Editing a nanobody against a MafI family immunity protein

The target was a MafI family immunity protein from Suttonella indologenes, possibly a single domain of it. The binding site spanned helices and loops, where acidic side chains lay among aromatic and polar ones.

Target sequence: MMIARIVRNLKIKNKLLFIFDKYKEQFSKTDLPYFINDEIELVEYGEYAIALENFCSNLYEFNVKIFQEDLEIIKECATLMKLKEETWNFIETI

Starting nanobody: QVQLQESGGGLVQPGGSLRLSCAASGTTDPLRFRGWYRQAPGKERELVASINRFGRIYYAESVEGRFTISRDNVKNTLYLQMNSLKPEDTAMYYCRDYRSDSWGQGTQVTVSS

Co-folded model of the target and the binder:
Amino acid sequence: MMIARIVRNLKIKNKLLFIFDKYKEQFSKTDLPYFINDEIELVEYGEYAIALENFCSNLYEFNVKIFQEDLEIIKECATLMKLKEETWNFIETI
Amino acid sequence: QVQLQESGGGLVQPGGSLRLSCAASGTTDPLRFRGWYRQAPGKERELVASINRFGRIYYAESVEGRFTISRDNVKNTLYLQMNSLKPEDTAMYYCRDYRSDSWGQGTQVTVSS
Repeated sequence: MMIARIVRNLKIKNKLLFIFDKYKEQFSKTDLPYFINDEIELVEYGEYAIALENFCSNLYEFNVKIFQEDLEIIKECATLMKLKEETWNFIETI
Repeated sequence: QVQLQESGGGLVQPGGSLRLSCAASGTTDPLRFRGWYRQAPGKERELVASINRFGRIYYAESVEGRFTISRDNVKNTLYLQMNSLKPEDTAMYYCRDYRSDSWGQGTQVTVSS
């Protein structure tokens, strides 16, 4: 149980960091009150659900579109964390 | 288009309180990411507080512990409760909707002894 939880959390962490790093340059071009670095810091502190929610909100509110494959990664993370579809169902894709 | 109307500003003594309101129209989405900014004479506009779609809140260090942001999803209205006001809080306060990049006209807050 403990080992399985650690593996799941590491999987989530790595996927979130990958997505956040991939899109961080697009956020640096906007006037964002919360930089993507704040979400990366949340991931480093183990606050995965808060980090993902903030990232998804920022994508939508600042008109950042993502590739469909990256949306699938977000969906997978949300499923692993048992988050509702409302976490990501408003995200726009390229 | 999203329209924002601020109200609730005024003249108050140091240590006093004010509650600002920002009514939004032109959208049916009450969870839009919105924030309060302020601009003092001769200074740049600065972020004071914001609340995102999921209810996550940011405060500037200068107001944390004294100001509280909230929203009424039924009235589509954003609030800023300002307590323990200081002369340094004197500014024009603006509401912003991030997705449309819309700003209200502002409401003046003056804290003067």

All structures and binding effects described here were predicted by computation, and none was measured in an experiment. Residues are numbered sequentially along each chain, not by an antibody scheme. Each step edited the best nanobody so far, called the reference, and was compared with it.

Step 1 changed arginine 32 to aspartate in CDR1 and arginine 99 to asparagine in CDR3. The variant was predicted to bind far worse. Arg32 had only grazed target Glu61, whereas Arg99 had hydrogen-bonded with target Tyr60, Glu61 and Asn63 and formed a salt bridge with Glu92. No reliable binding arrangement emerged. Removing positive charges and adding a negative one may have suited this acidic surface poorly.

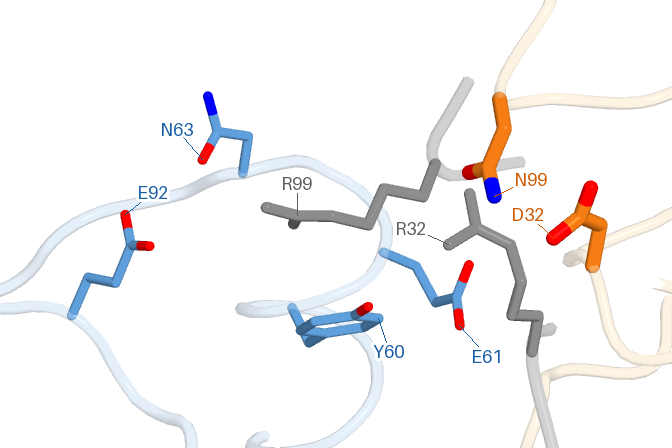
Arginine 32 to aspartate and arginine 99 to asparagine, with old side chains gray, new ones orange, and target Tyr60, Glu61, Asn63 and Glu92 blue. In every panel, a dashed line is a polar contact in that particular model; some don't hold up in repeat predictions, and the text doesn't count them.

In step 2, serine 50 to isoleucine and phenylalanine 54 to tryptophan, both in CDR2, were predicted to weaken binding. Ser50 had hydrogen-bonded to target Tyr34, which an isoleucine side chain cannot do. Phe54 had rested against target Glu53, Ser57, Thr87 and Phe90, where a larger ring may have been crowded, although the new contacts were uncertain.

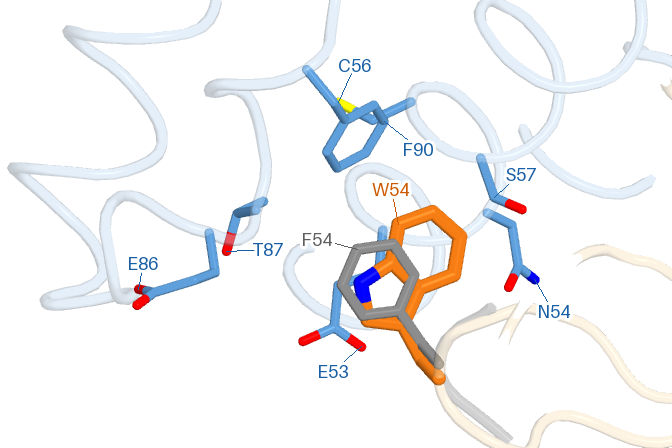
Phenylalanine 54 to tryptophan, overlaid on the reference complex near target Glu53, Ser57, Thr87 and Phe90.

Step 3 paired phenylalanine 54 to histidine with arginine 99 to tryptophan, and predicted binding was greatly reduced. The variant could not be placed with confidence. Histidine offered a more polar ring to the patch around target Phe90, and tryptophan lacked the charge that had paired with target Glu92. Either could have contributed.

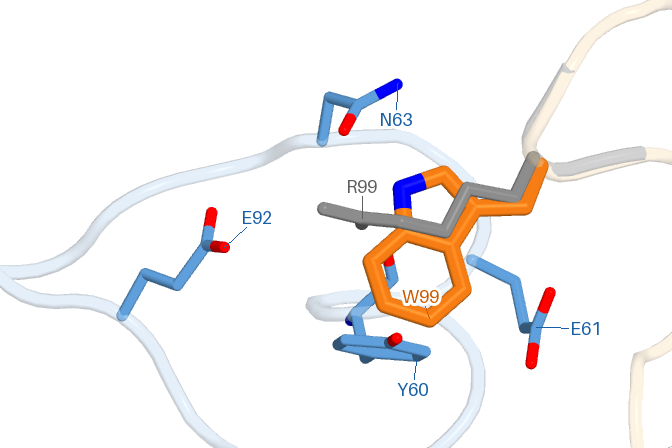
Arginine 99 to tryptophan, overlaid on the reference complex near target Tyr60, Glu61, Asn63 and Glu92.

With serine 50 to alanine and phenylalanine 54 to tyrosine, the step 4 variant was expected to be a weaker binder. One edit removed the hydroxyl that had bonded to target Tyr34, while the other added a hydroxyl to the ring beside target Thr87 and Phe90. Burying such a group without a partner is costly, but the modelled complex was too uncertain to show whether that happened.

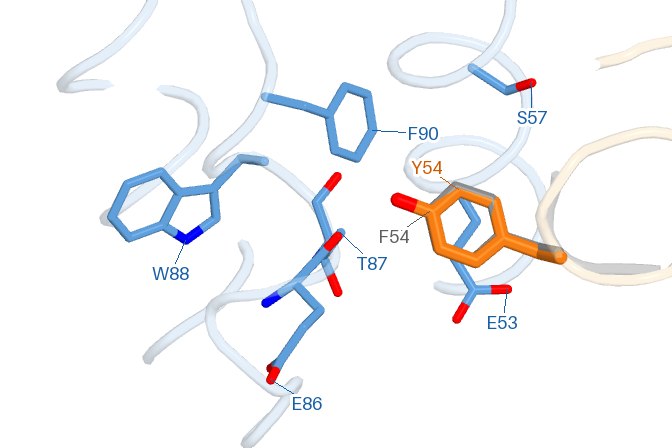
Phenylalanine 54 to tyrosine, superimposed on the reference complex beside target Glu86, Thr87, Trp88 and Phe90.

Step 5 changed asparagine 52 to serine in CDR2 and arginine 96 to glycine in CDR3, which was predicted to weaken binding sharply. Asn52 had hydrogen-bonded to target Asn54 and leaned on Ser57, and Arg96 had formed a salt bridge with target Asp31. The new geometry was unresolved, but serine may have been too short to reach, and glycine could not keep the charge pair.

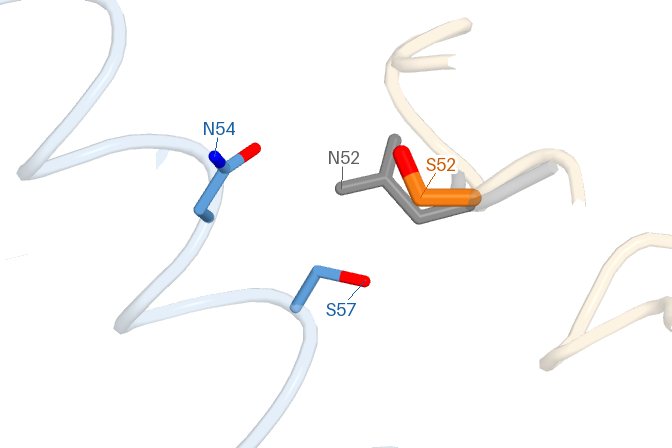
Asparagine 52 to serine, overlaid on the reference complex with target Asn54 and Ser57.

Step 6 combined aspartate 29 to tyrosine in CDR1 with arginine 56 to leucine in CDR2. This nanobody was expected to be a much weaker binder. Asp29 had merely brushed target Tyr60, while Arg56 had lain against target Ile50 and Asn54 and paired with Glu53. Losing that salt bridge was a plausible cost, though no dependable structure confirmed it.

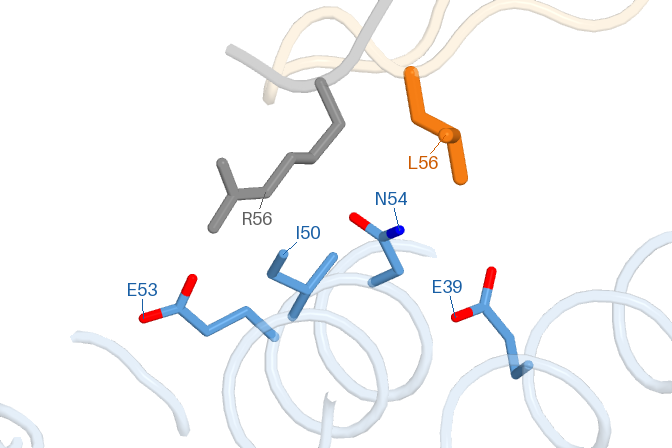
Arginine 56 to leucine, with target Glu39, Ile50, Glu53 and Asn54.

After leucine 31 to serine in CDR1 and tyrosine 58 to asparagine in CDR2, step 7 left predicted binding essentially unchanged. Leu31 had scarcely reached target Glu61, and Tyr58 had rested on target Tyr34. Neither replacement held a steady contact, suggesting that the old ones had contributed little. The edits were not kept.

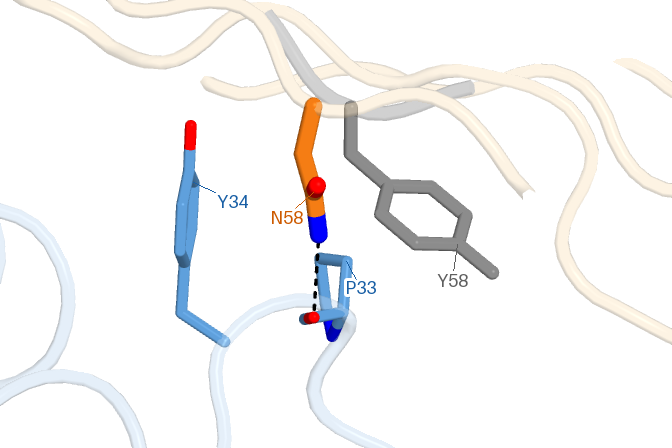
Tyrosine 58 to asparagine, beside target Pro33 and Tyr34.

Step 8 changed phenylalanine 33 to tyrosine in CDR1 and arginine 99 to lysine. Predicted binding was reduced. Phe33 had sat against target Tyr34 and Glu61, with a backbone hydrogen bond to the latter. Keeping the ring and the charge did not yield a trustworthy complex. Perhaps the added hydroxyl fitted poorly, or lysine could not reproduce arginine's bonding geometry.

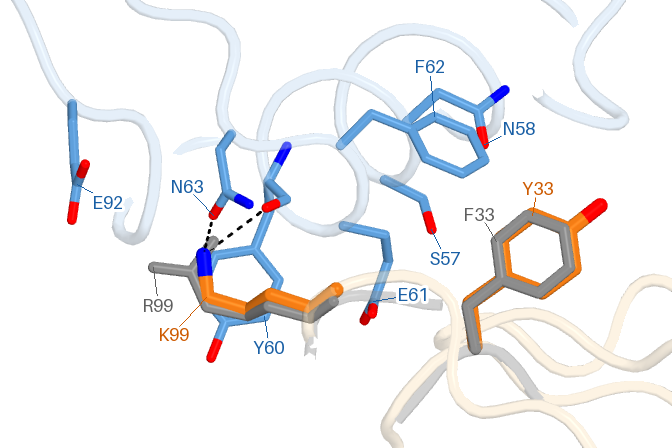
Phenylalanine 33 to tyrosine and arginine 99 to lysine, near target Tyr60, Glu61, Asn63 and Glu92.

In step 9, asparagine 52 to tyrosine and phenylalanine 54 to glutamate gave a variant predicted to bind worse. Its placement was unclear. Tyrosine may have been too bulky to preserve the hydrogen bond to target Asn54, and glutamate would have traded aromatic packing for a negative charge near target Glu53.

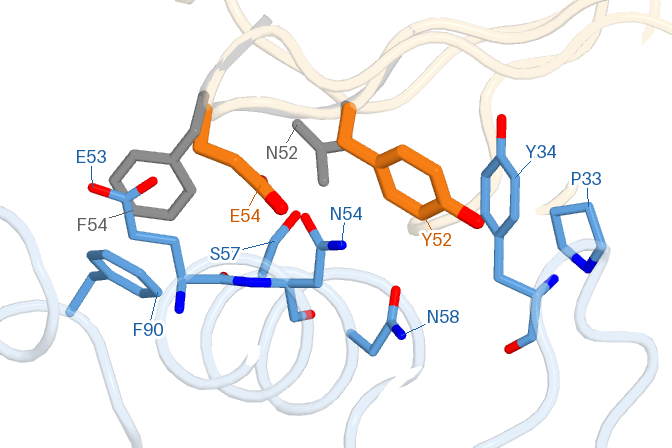
Asparagine 52 to tyrosine and phenylalanine 54 to glutamate, overlaid on the reference complex near target Glu53, Asn54, Ser57 and Phe90.

Step 10 joined phenylalanine 54 to leucine with arginine 99 to tryptophan, a pair predicted to weaken binding greatly. Leucine stayed hydrophobic but offered no flat ring to target Phe90, and the new contacts could not be established. The similar result in step 3 cast suspicion on the bulky Trp99, although both variants had also lost Phe54.

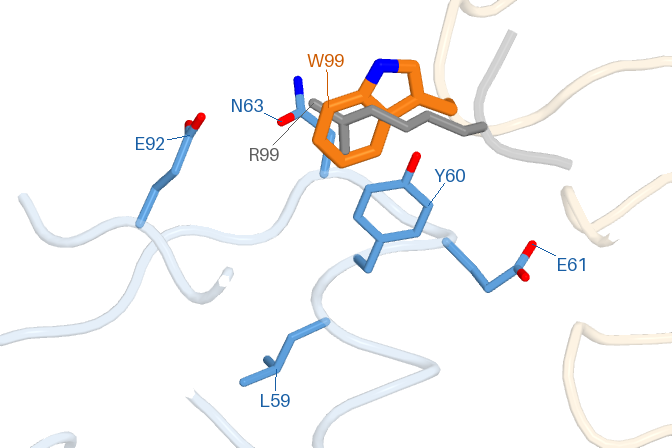
Arginine 99 to tryptophan, with target Leu59, Tyr60, Glu61, Asn63 and Glu92.

Step 11 changed aspartate 29 to leucine and arginine 99 to histidine, and the result was expected to be a weaker binder. Asp29 had little contact to lose, so histidine's fit along target Tyr60 to Asn63 seemed the likelier problem. Without a settled structure, that remained a guess.

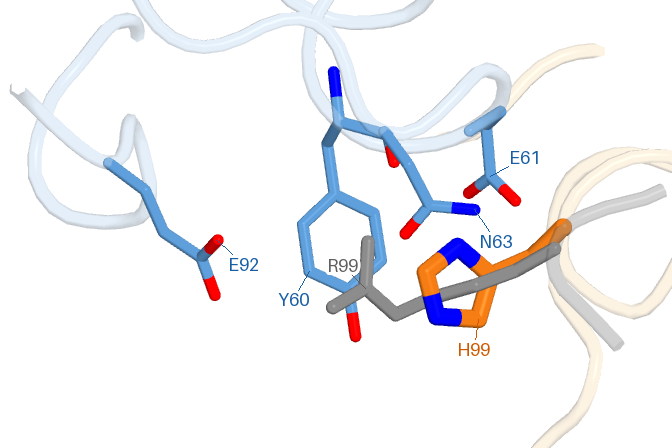
Arginine 99 to histidine, facing target Tyr60, Glu61, Asn63 and Glu92.

For serine 50 to tyrosine and arginine 56 to methionine in step 12, predicted binding was reduced. The geometry was again doubtful. Methionine might still have covered target Ile50 but could not form the salt bridge with Glu53, and tyrosine needed much more room than the serine that had bonded to target Tyr34.

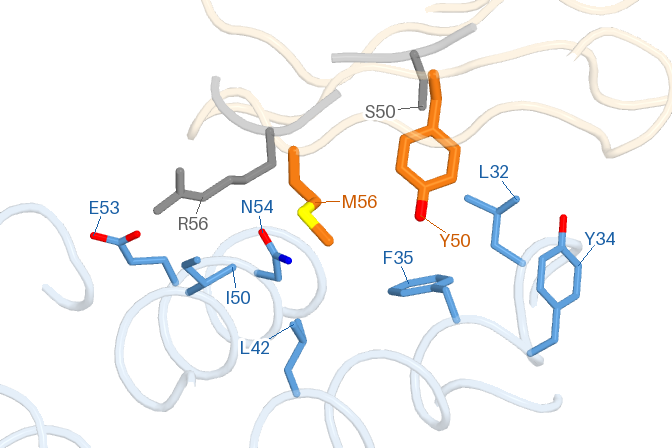
Serine 50 to tyrosine and arginine 56 to methionine, near target Tyr34, Phe35, Ile50 and Glu53.

Step 13 changed phenylalanine 33 to glycine and serine 50 to lysine. The variant was predicted to bind far better and replaced the starting nanobody as the reference. Gly33 gave up phenylalanine's packing and backbone hydrogen bond, only skimming target Glu61. Lys50 lost serine's bond to target Tyr34 but lay along target Leu32 and Phe35 and formed a salt bridge with Glu61. Lysine suits such a spot because its hydrocarbon stem can cover nonpolar residues while its tip meets an acid. Removing the ring may have made room for it, though neither edit was tested alone.

Other contacts shifted too. Nanobody Tyr58 moved from target Tyr34 to Phe35, nanobody Arg53 gained a backbone hydrogen bond to target Ser57, and nanobody Leu47 left target Pro33. Packing against target Glu61 passed from nanobody Arg99 to Tyr98.

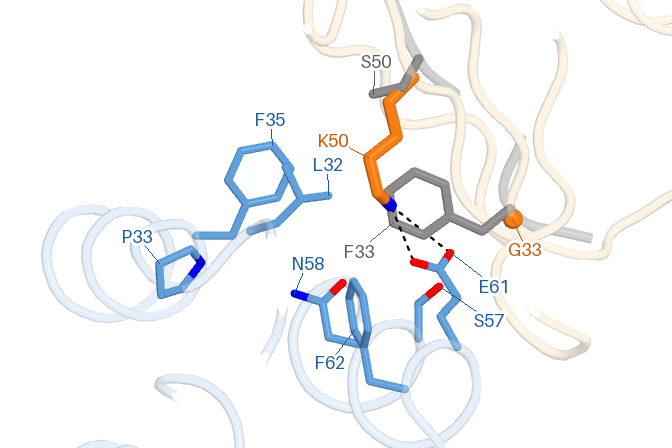
Phenylalanine 33 to glycine and serine 50 to lysine, with target Leu32, Pro33, Phe35 and Glu61.

In step 14, glycine 33 to histidine and phenylalanine 54 to valine gave what was expected to be a far weaker binder than the new reference. No convincing complex was obtained. Restoring a ring at position 33 may have crowded nanobody Lys50 near target Glu61, while valine was probably too short to span the patch that Phe54 had covered.

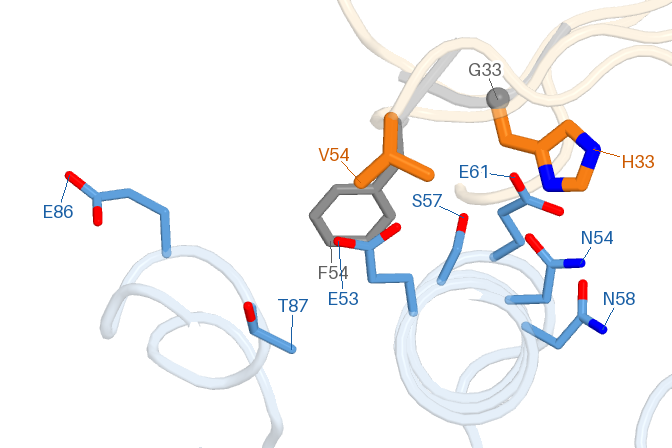
Glycine 33 to histidine and phenylalanine 54 to valine, overlaid on the reference complex near target Glu53, Ser57, Glu61 and Thr87.

Step 15 paired asparagine 52 to aspartate with phenylalanine 54 to threonine. Predicted binding was sharply reduced, and the new contacts were indeterminate. Aspartate replaced the amide that had bonded to target Asn54 with a charge that the acidic surface may have repelled. Threonine offered little of phenylalanine's packing area.

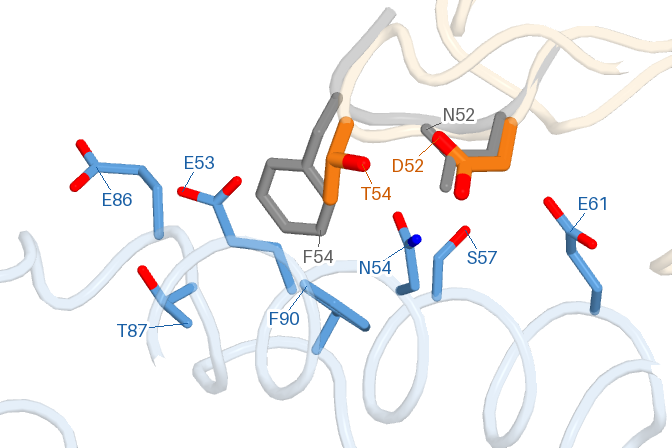
Asparagine 52 to aspartate and phenylalanine 54 to threonine, superimposed on the reference complex near target Glu53, Asn54, Ser57 and Phe90.

Step 16 changed tyrosine 98 to phenylalanine and arginine 99 to asparagine, both in CDR3. Predicted binding was improved, and both edits were kept. Phe98 rested against target Leu32, Glu61 and Phe62 as tyrosine had, so that packing needed no hydroxyl. Asn99 lost the salt bridge to target Glu92 and the packing against Asn63, yet preserved the hydrogen bonds with target Tyr60, Glu61 and Asn63.

Elsewhere in the nanobody, Arg32 gained a hydrogen bond to target Tyr60, framework Tyr37 bonded to target Asp31, and Leu47 settled against target Leu32, while Arg53 lost its bond to target Ser57. These shifts may explain the gain. Asn99 had also appeared in step 1, suggesting that the loss there came from Asp32 or from the different surrounding interface.

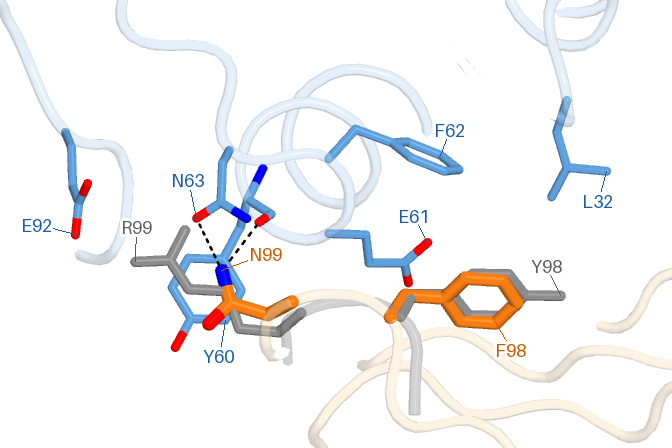
Tyrosine 98 to phenylalanine and arginine 99 to asparagine, with target Leu32, Tyr60, Glu61, Phe62, Asn63 and Glu92.

The best design overall carried Gly33, Lys50, Phe98 and Asn99. Its interface was modelled with confidence, and it was expected to be a far stronger binder than the starting nanobody.

Final nanobody: QVQLQESGGGLVQPGGSLRLSCAASGTTDPLRGRGWYRQAPGKERELVAKINRFGRIYYAESVEGRFTISRDNVKNTLYLQMNSLKPEDTAMYYCRDFNSDSWGQGTQVTVSS

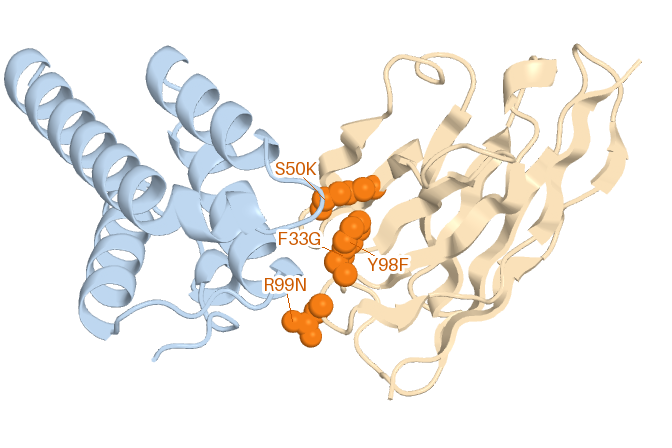
The final complex, with the target pale blue, the nanobody pale orange and the side chains that differ from the start as orange spheres.

The predictions favored a nanobody that met the target's acids with positive charges: Lys50 at target Glu61, Arg56 at target Glu53 and Arg96 at target Asp31. The long lysine was favored together with a minimal residue at position 33. Aromatic rings supplied packing, with Phe54 against target Phe90, Tyr58 against target Phe35 and Phe98 against target Leu32 and Phe62. Neutral amides at positions 52 and 99 supplied hydrogen bonds, and position 99 needed no charge in the final interface.

The predictions disfavored variants that replaced Phe54 or Asn52, removed the charge at 56 or 96, introduced an acid at 32, 52 or 54, or put a ring at 99. Because every edit came with a partner, these preferences were inferred from pairs and were not established for single residues.